# Reading the interface of a minibinder against a MarR regulator

The target is a MarR family DNA-binding transcriptional regulator from Bacteroidota.

Target sequence: MTQEQFSKYSFLLDRTARRVKQYAQQKFKLGDFDITVDQWLILKNLSENDLLSQTELAQMVFKDQPTLTRIIDILVKKGFVQRVPHPLDRRSFQLLLTNEGKSKVEELKPQIASIREKAWENLDKSDFEEFKRILNTIYNNLE

Starting binder sequence: SEEEEFEALLDRLAEAFQLFMLFAGDDEETKRIAREARRIYRRYLRAYRRGEYRRYRRILEIHVGIFAALAILYAA

A model of the two together, with the target as the first chain:
């Protein structure tokens, strides 16, 4: 496979991944879930990782600090996240999910599963296994 | 410019990882992939901050494709 052919396949993969995200964003908006997909990503990661600093969380969710700060401010105002003083540096904060935030994560997990099911509609287990095999082969060839 | 192109690729890589994280469970294989994704992202972010655009652009583009595919797989 040439580099030109691989670049074309990489574009198709990137475009498809973006379409999945766009669909998820639509479902969250149309479903009136009270939060965005990006906001849910933050809540999910806090539910799995207690007491992260904002810097640590930014690294975990691959967002720049200004963008994450705006998201956290919104989630604090909505009552899903709280800032607590950092035990070793009182000028910095750690992030903690409130009980309401924990409930919101659990409420919306089935909606994420529903998006997953839609993405693979009309595909079966053999299609999934073949796709997985192809991806693993490409990954190993590029080591 | 080379800087703008590299930054755009870095943004696309971040978006692929965010999509992966959206659907990822908490099993050990998924956690390992997430740790590797964070390590790779930090490496390219460091390259960006050092201005090493030409050196890493091609391999970054390939990684964008690979991790977009992983995100699609885990969206399934």
């Amino acid at each position: 496979m040439t580099q030109e052919q691989f670049s074309k396949y990489s574009f198709l993969l990137d475009r498809t991944a973006r379409r999945v995200k766009q669909y998820a964003q639509q479902k969250f908006k149309l479903g009136d879930f009270d939060i965005t997909v990006d906001q849910w990503l933050i809540l999910k990661n806090l539910s799995e990782n207690d007491l992260l600093s904002q810097t640590e969380l930014a690294q975990m969710v691959f967002k720049d600090q200004p963008t994450l700060t705006r998201i956290i401010d919104i989630l604090v105002k909505k009552g899903f996240v709280q800032r607590v003083p950092h035990p070793l540096d009182r000028r910095s904060f750690q992030l903690l999910l409130t009980n309401e935030g924990k409930s919101k994560v659990e409420e919306l997990k089935p909606q994420i599963a529903s998006i997953r099911e839609k993405a693979w509609e009309n595909l079966d287990k053999s299609d999934f296994e073949e796709f997985k095999r192809i991806l693993n082969t490409i990954y190993n060839n590029l080591e | 410019s080379e800087e703008e192109e590299f930054e755009a690729l870095l943004d696309r890589l971040a978006e692929a990882f965010q999509l992966f994280m959206l659907f990822a469970g908490d099993d050990e294989e998924t956690k390992r992939i997430a740790r590797e994704a964070r390590r790779i992202y930090r490496r390219y972010l460091r390259a960006y901050r050092r201005g090493e655009y030409r050196r890493y652009r091609r391999i970054l583009e390939i990684h964008v494709g690979i991790f977009a595919a992983l995100a699609i797989l885990y969206a399934a």

All structures and outcomes here are computed predictions, not measurements, and real binding may differ.

## The hydrophobic face of helix 3

Trial 1. With the starting binder as our template, what would you expect from A69W and L73V?

Prediction: essentially no change in binding, so the template stays. Binder A69 lies against target L13 and L135, and binder L73 against target F128, F131, K132 and L135. The variant cannot be placed reliably, so we cannot tell whether the new side chains fit.

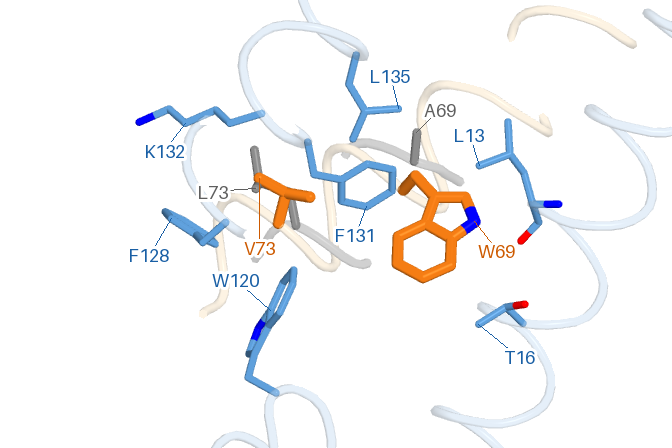
A69W and L73V near target L13, F128, F131 and L135, with old side chains gray, new ones orange and target residues blue. Each close-up shows one of several predicted models, with close polar atoms joined by dashes; a bond that most other predictions lack is treated as absent in the text.

Trial 2. Is R58K with L73A bad news for binding?

Prediction: no, it is neutral news, and the template stays. Binder R58 only grazes target Q3, and lysine keeps its charge. Alanine removes most of the side chain facing target F128 and F131, but the uncertain pose leaves the lack of effect unexplained.

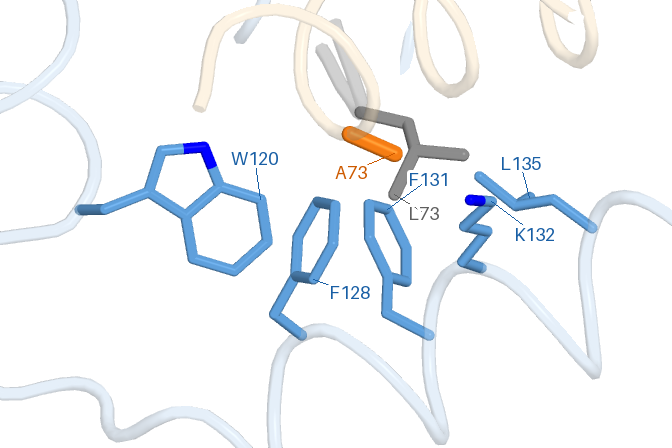
L73A beside target W120, F128, F131, K132 and L135.

## Helix 1 and the surface around target F62

Trial 3. Do Q18I and L19F reduce the binder's affinity?

Prediction: yes, affinity seems to decrease, and neither is kept. Binder Q18 hydrogen bonds to target K21 and the backbone of V61 and F62, while binder L19 rests on target A17, V20 and K21. Isoleucine cannot make those side-chain bonds and phenylalanine may crowd its site, though no dependable pose confirms either idea.

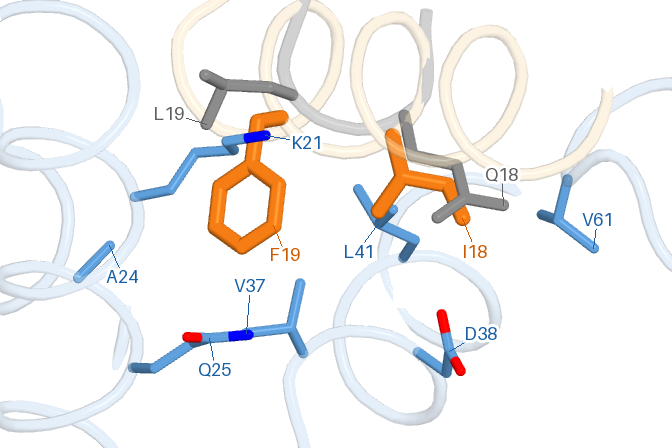
Q18I and L19F near target K21, V37, L41 and V61.

Trial 4. What is your verdict on F17L with R38Q?

Prediction: beneficial, and this becomes the template. Both positions still touch target F62, although binder residue 38, on helix 2, leaves target M60. Binder M21 now also meets F62 and binder Q18 gains a hydrogen bond to target K63, while binder A68 loses target D14. Smaller side chains may let the helices settle around the aromatic ring, but neither mutation can be credited alone.

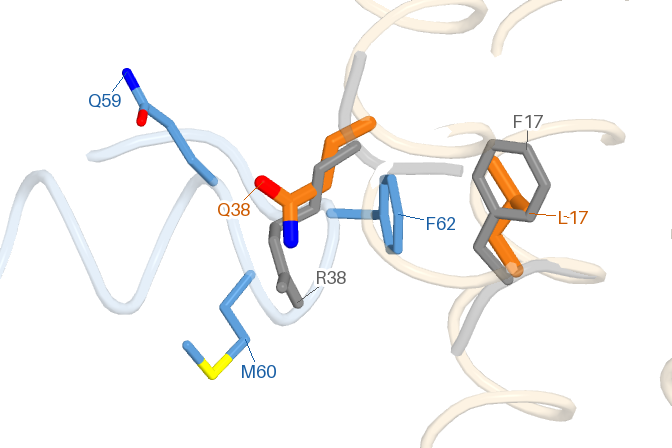
F17L and R38Q beside target Q59, M60 and F62.

## Where helices 1 and 3 meet the target

Trial 5. True or false: R58Y with I72N would cost the binder some binding?

Prediction: true, binding weakens, and the template stands. Binder R58 has no stable partner, but I72 sits against target L13, T16, A17 and F131. Polar asparagine plausibly suits that largely hydrophobic patch poorly, although the variant's placement is uncertain.

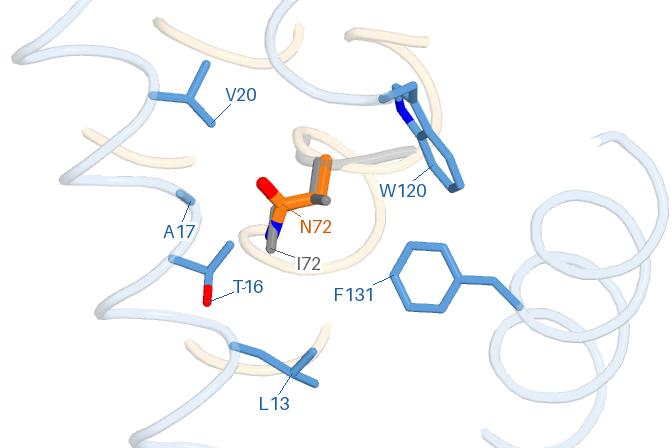
I72N among target L13, T16, A17 and F131.

Trial 6. If you tried E15K and L17V, what would you anticipate?

Prediction: a decline, so both are dropped. Binder E15 skims target R18 and K21, where lysine would bring positive charge toward positive charge. Valine, shorter and less suited to helices than leucine, may also reach target F62 less well. Without a trustworthy pose, both remain inferences.

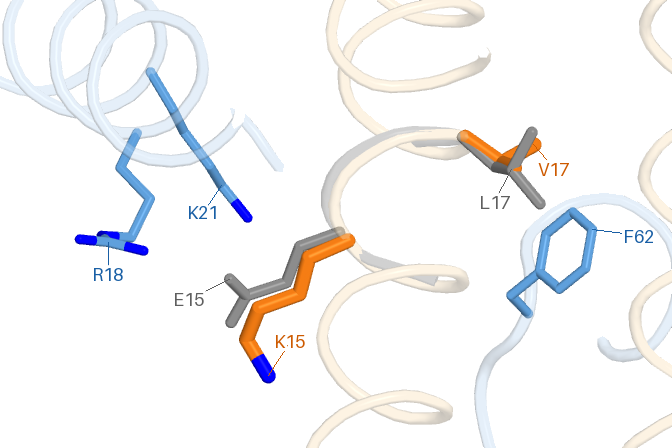
E15K and L17V near target R18, K21 and F62.

Trial 7. Does A24M with R58T spell trouble?

Prediction: yes, binding suffers, and the template is unchanged. Binder loop residue 24 keeps its backbone hydrogen bond to target K44, and position 58 still has no lasting contact. Binder Q18 even gains a bond to target K21, so the contacts do not explain the decline.

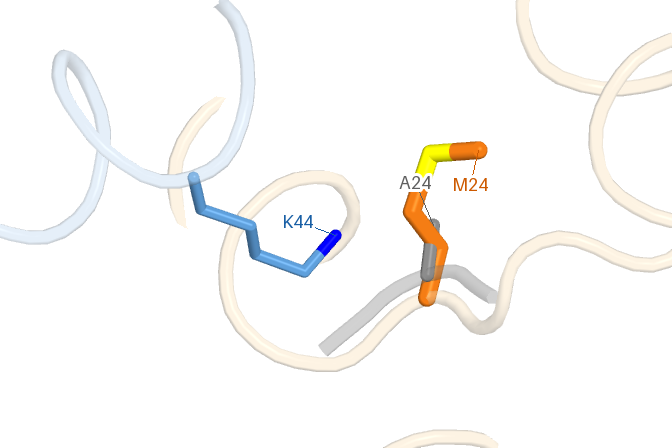
A24M beside target K44.

Trial 8. Do F23W and I72M lower affinity for the target?

Prediction: yes, affinity appears to fall, and neither is kept. Tryptophan retains target I112, I115 and R116 but loses V20 and the backbone hydrogen bond to R116. Methionine loses target F131. Binder L19 also parts from target V20, and binder Y74 from target R116. Despite gains elsewhere, the bulkier ring and longer chain may disturb a close fit.

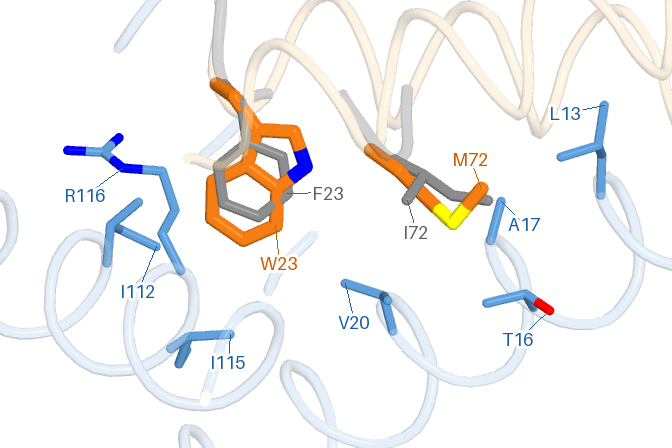
F23W and I72M among target T16, V20, I112, I115 and R116.

Trial 9. Your verdict on I66L with I72L?

Prediction: beneficial, and both enter the template. Binder I66 only brushes target L142, whereas L66 settles against target I138. Binder L72 gives up target L13 but keeps T16, A17 and F131. Binder Q18, L22 and V64 gain target K21, L41 and D14 respectively, while binder I62 loses target L142. Leucine matches isoleucine in size, so its different branching or stronger helix preference may explain the pair's advantage.

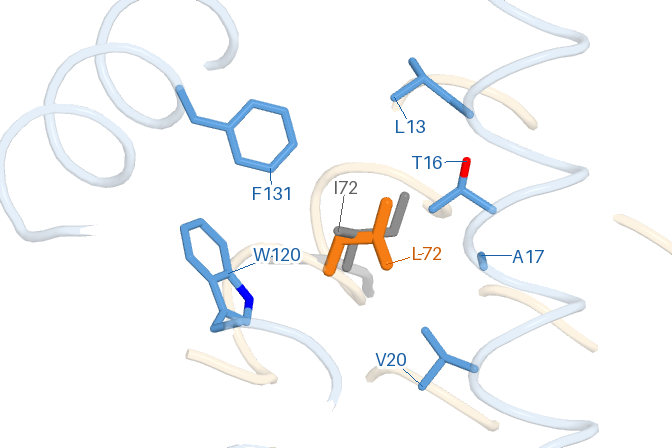
I72L among target L13, T16, A17, W120 and F131.

Trial 10. True or false: L66R with A68G would sacrifice some binding?

Prediction: true, and the loss is large, so the template stays. Arginine trades target I138 for packing and a hydrogen bond with Y139. Glycine loses target L13 and scarcely reaches A17. Binder I62, A69 and A76 lose contacts too, suggesting that a charge in this hydrophobic region, a flexible glycine, or both unsettle helix 3.

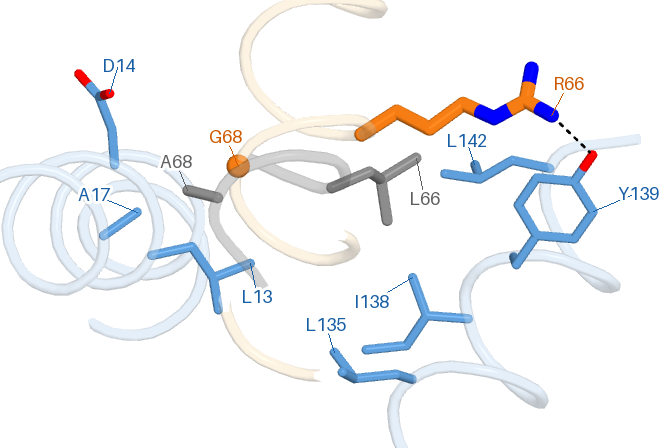
L66R and A68G near target L13, A17, I138 and Y139.

## Polar contacts and the interface rim

Trial 11. What would you expect from Q18Y alone?

Prediction: a steep decline, so glutamine stays. Binder Q18 hydrogen bonds to target K21, K63 and the backbone of F62, and leans on L41. Its compact amide can donate and accept hydrogen bonds in a geometry that tyrosine probably cannot copy. The new pose is unreliable, but this time the effect belongs to a single mutation.

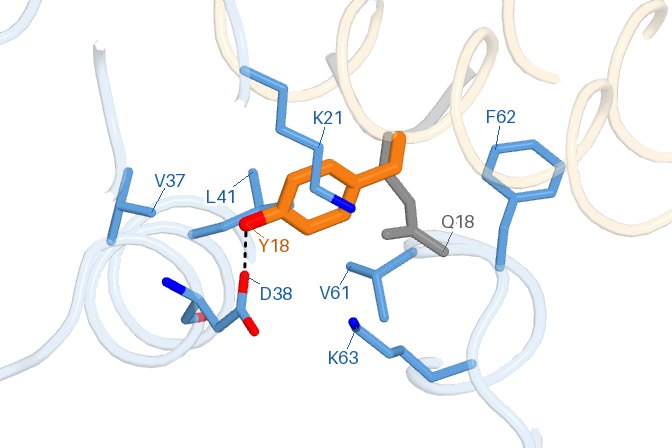
Q18Y among target K21, L41, F62 and K63.

Trial 12. Is A14G with E36A bad news for binding?

Prediction: yes, binding suffers, and both are dropped. Binder position 14 only grazes target F62 before and after, while alanine at 36 removes a hydrogen bond from helix 2 to target Y139. That lost bond could be responsible, as could glycine loosening helix 1.

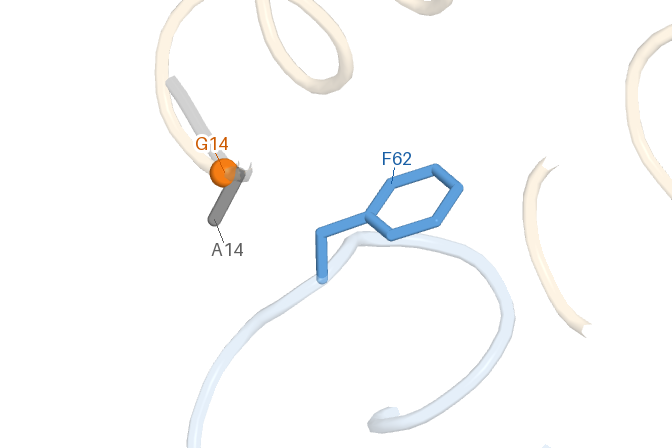
A14G beside target F62.

Trial 13. Do E15L and A24G reduce affinity?

Prediction: yes, affinity seems to drop sharply, and the template holds. Binder E15 lightly touches target K21, and the backbone of binder A24 bonds to target K44. Removing a negative charge near lysine or making the loop more flexible might hurt, but no reliable pose accounts for so large a loss.

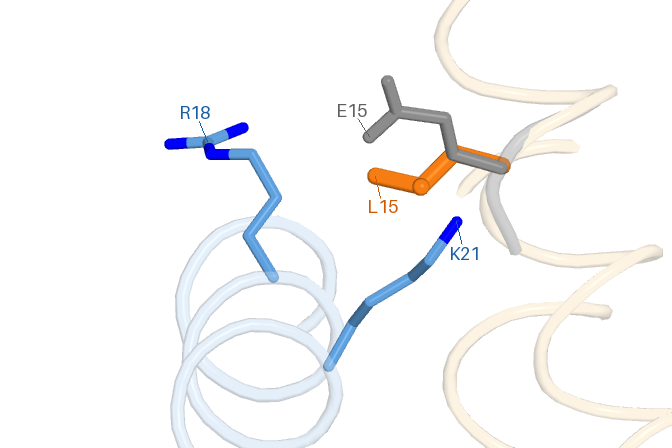
E15L near target R18 and K21.

Trial 14. How would you judge A34K with A75E?

Prediction: neutral, so neither is adopted. Binder A34 hardly reaches target F62, while lysine forms a salt bridge with target E48 but sits near the positive K44. Binder E75 only skims target R116. Nearby backbone bonds to R116 are both gained and lost, so the effects may cancel.

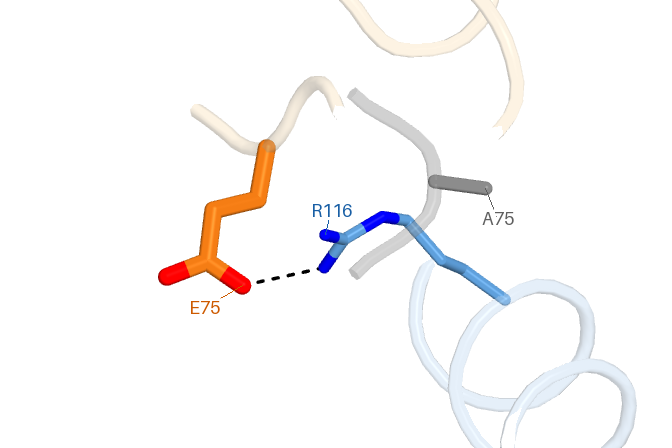
A75E near target R116, with the old binder laid onto the new pose.

Trial 15. True or false: A34S would cost some binding?

Prediction: false, binding is retained, and the template stays as it is. Alanine and serine both make only glancing contact with target F62. The added hydroxyl finds no target partner, which may be why it matters so little.

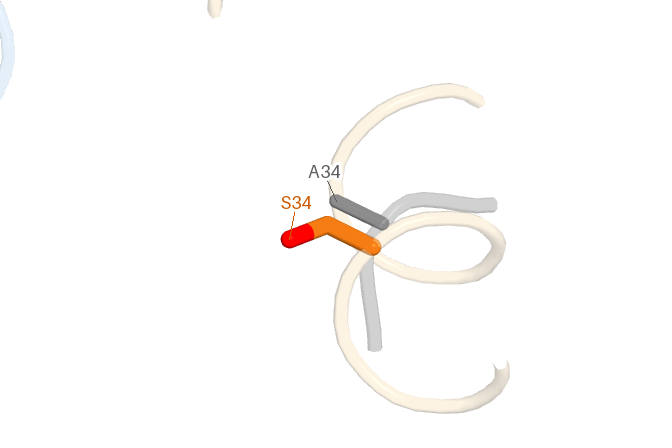
A34S, with no target residue close enough to be drawn.

## Packing against the target's helices

Trial 16. If you tried Q38W with L73Y, what would you anticipate?

Prediction: a decline, and neither is kept. Binder position 38 still meets target Q59 and F62, and binder position 73 still meets target F128, F131, K132 and L135. The larger rings find no new partners, and the unchanged contacts leave the loss unexplained.

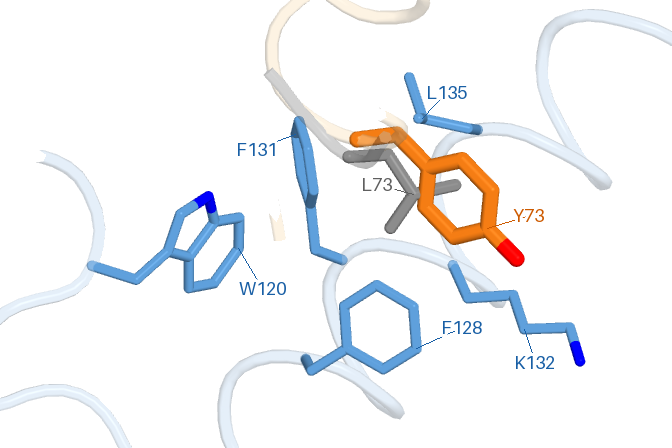
L73Y beside target F128, F131, K132 and L135.

Trial 17. Is L22F bad news for binding?

Prediction: no, very good news, as binding rises greatly and this becomes the template. On helix 1, binder L22 touches target V37, W40, L41 and I112. Phenylalanine gives up L41, keeps the others and reaches target F28. Its ring probably fills this hydrophobic, partly aromatic pocket more completely. Meanwhile binder L70 replaces L73 against target L135, and binder Q18 loses its bond to target K21.

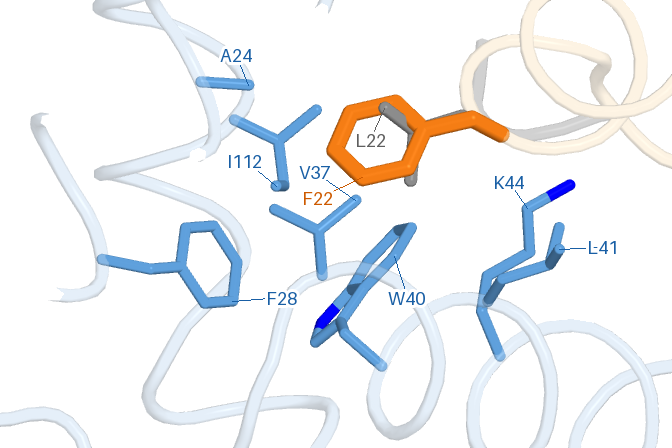
L22F among target F28, V37, W40, L41 and I112.

Trial 18. Do F23S and L72Q weaken affinity?

Prediction: yes, affinity seems to fall steeply, and the template stands. Binder F23 covers target V20, I112, I115 and R116, and binder L72 covers target T16, A17 and F131. Polar replacements would probably leave these mostly nonpolar surfaces poorly matched, though the variant cannot be positioned with confidence.

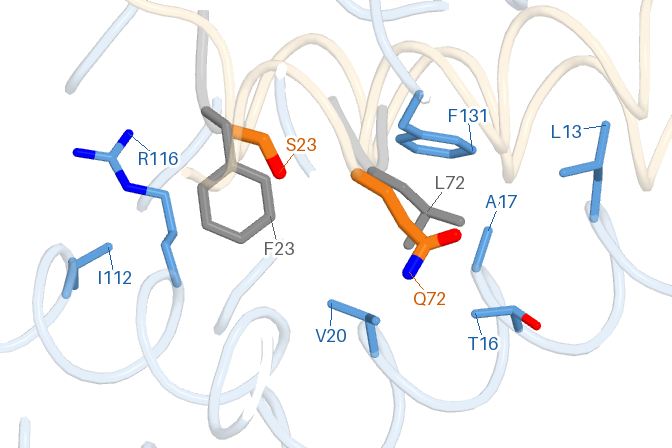
F23S and L72Q near target T16, V20, I112, R116 and F131.

Trial 19. What is your verdict on Q18F with A76R?

Prediction: strongly detrimental, so neither is kept. Binder F18 touches target K21, V37, D38, L41 and K63, but loses the hydrogen bonds to K63 and the F62 backbone. Binder R76 preserves alanine's contacts with target R116, W120 and F128. Taken with Q18Y, this suggests that wider packing cannot replace glutamine's polar bonds, although arginine may contribute to the loss.

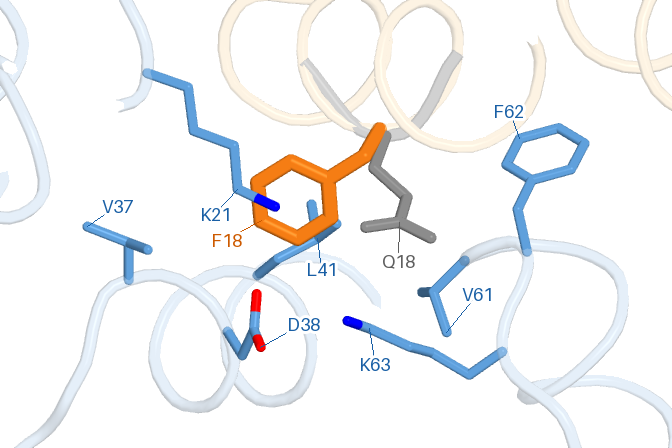
Q18F among target K21, V37, D38, L41, F62 and K63.

## The whole interface

The best design comes from trial 17 and carries F17L, L22F, R38Q, I66L and I72L. It is predicted to bind far better than the starting binder, with a confidently modelled interface.

Final sequence: SEEEEFEALLDRLAEALQLFMFFAGDDEETKRIAREAQRIYRRYLRAYRRGEYRRYRRILEIHVGLFAALALLYAA

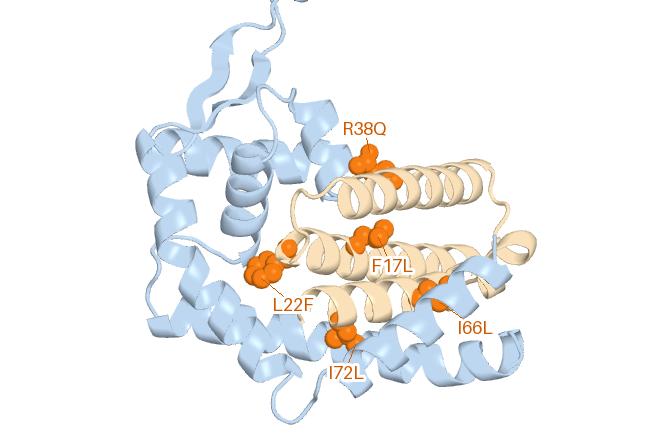
The final complex, with the target pale blue, the binder pale orange and side chains that differ from the start as orange spheres.

So what does this target want? On binder helix 1, the predictions favor phenylalanine at 22, reaching target F28 and W40, and glutamine at 18, bonding to target K63 and the F62 backbone. These are the clearest lessons because single mutations isolate them.

Paired mutations supply the remaining evidence. The predictions favor keeping binder L19 and F23 around target V20, and the moderately sized binder L17 and Q38 around target F62. On helix 3, they favor leucine at 66 against target I138, leucine at 72 against target T16, A17 and F131, and alanine at 68 against target L13. Binder position 34 appears tolerant, though a new salt bridge there comes with no net gain.

The predictions argue against aromatic replacements for binder Q18, polar or charged side chains at 23, 66 and 72, and removing the negative charge at 15. Every variant that adds glycine also fares worse. Extra bulk is no general remedy, since pairs containing F23W or Q38W decline. It is favored at binder position 22, where a hydrophobic pocket appears to have room for it.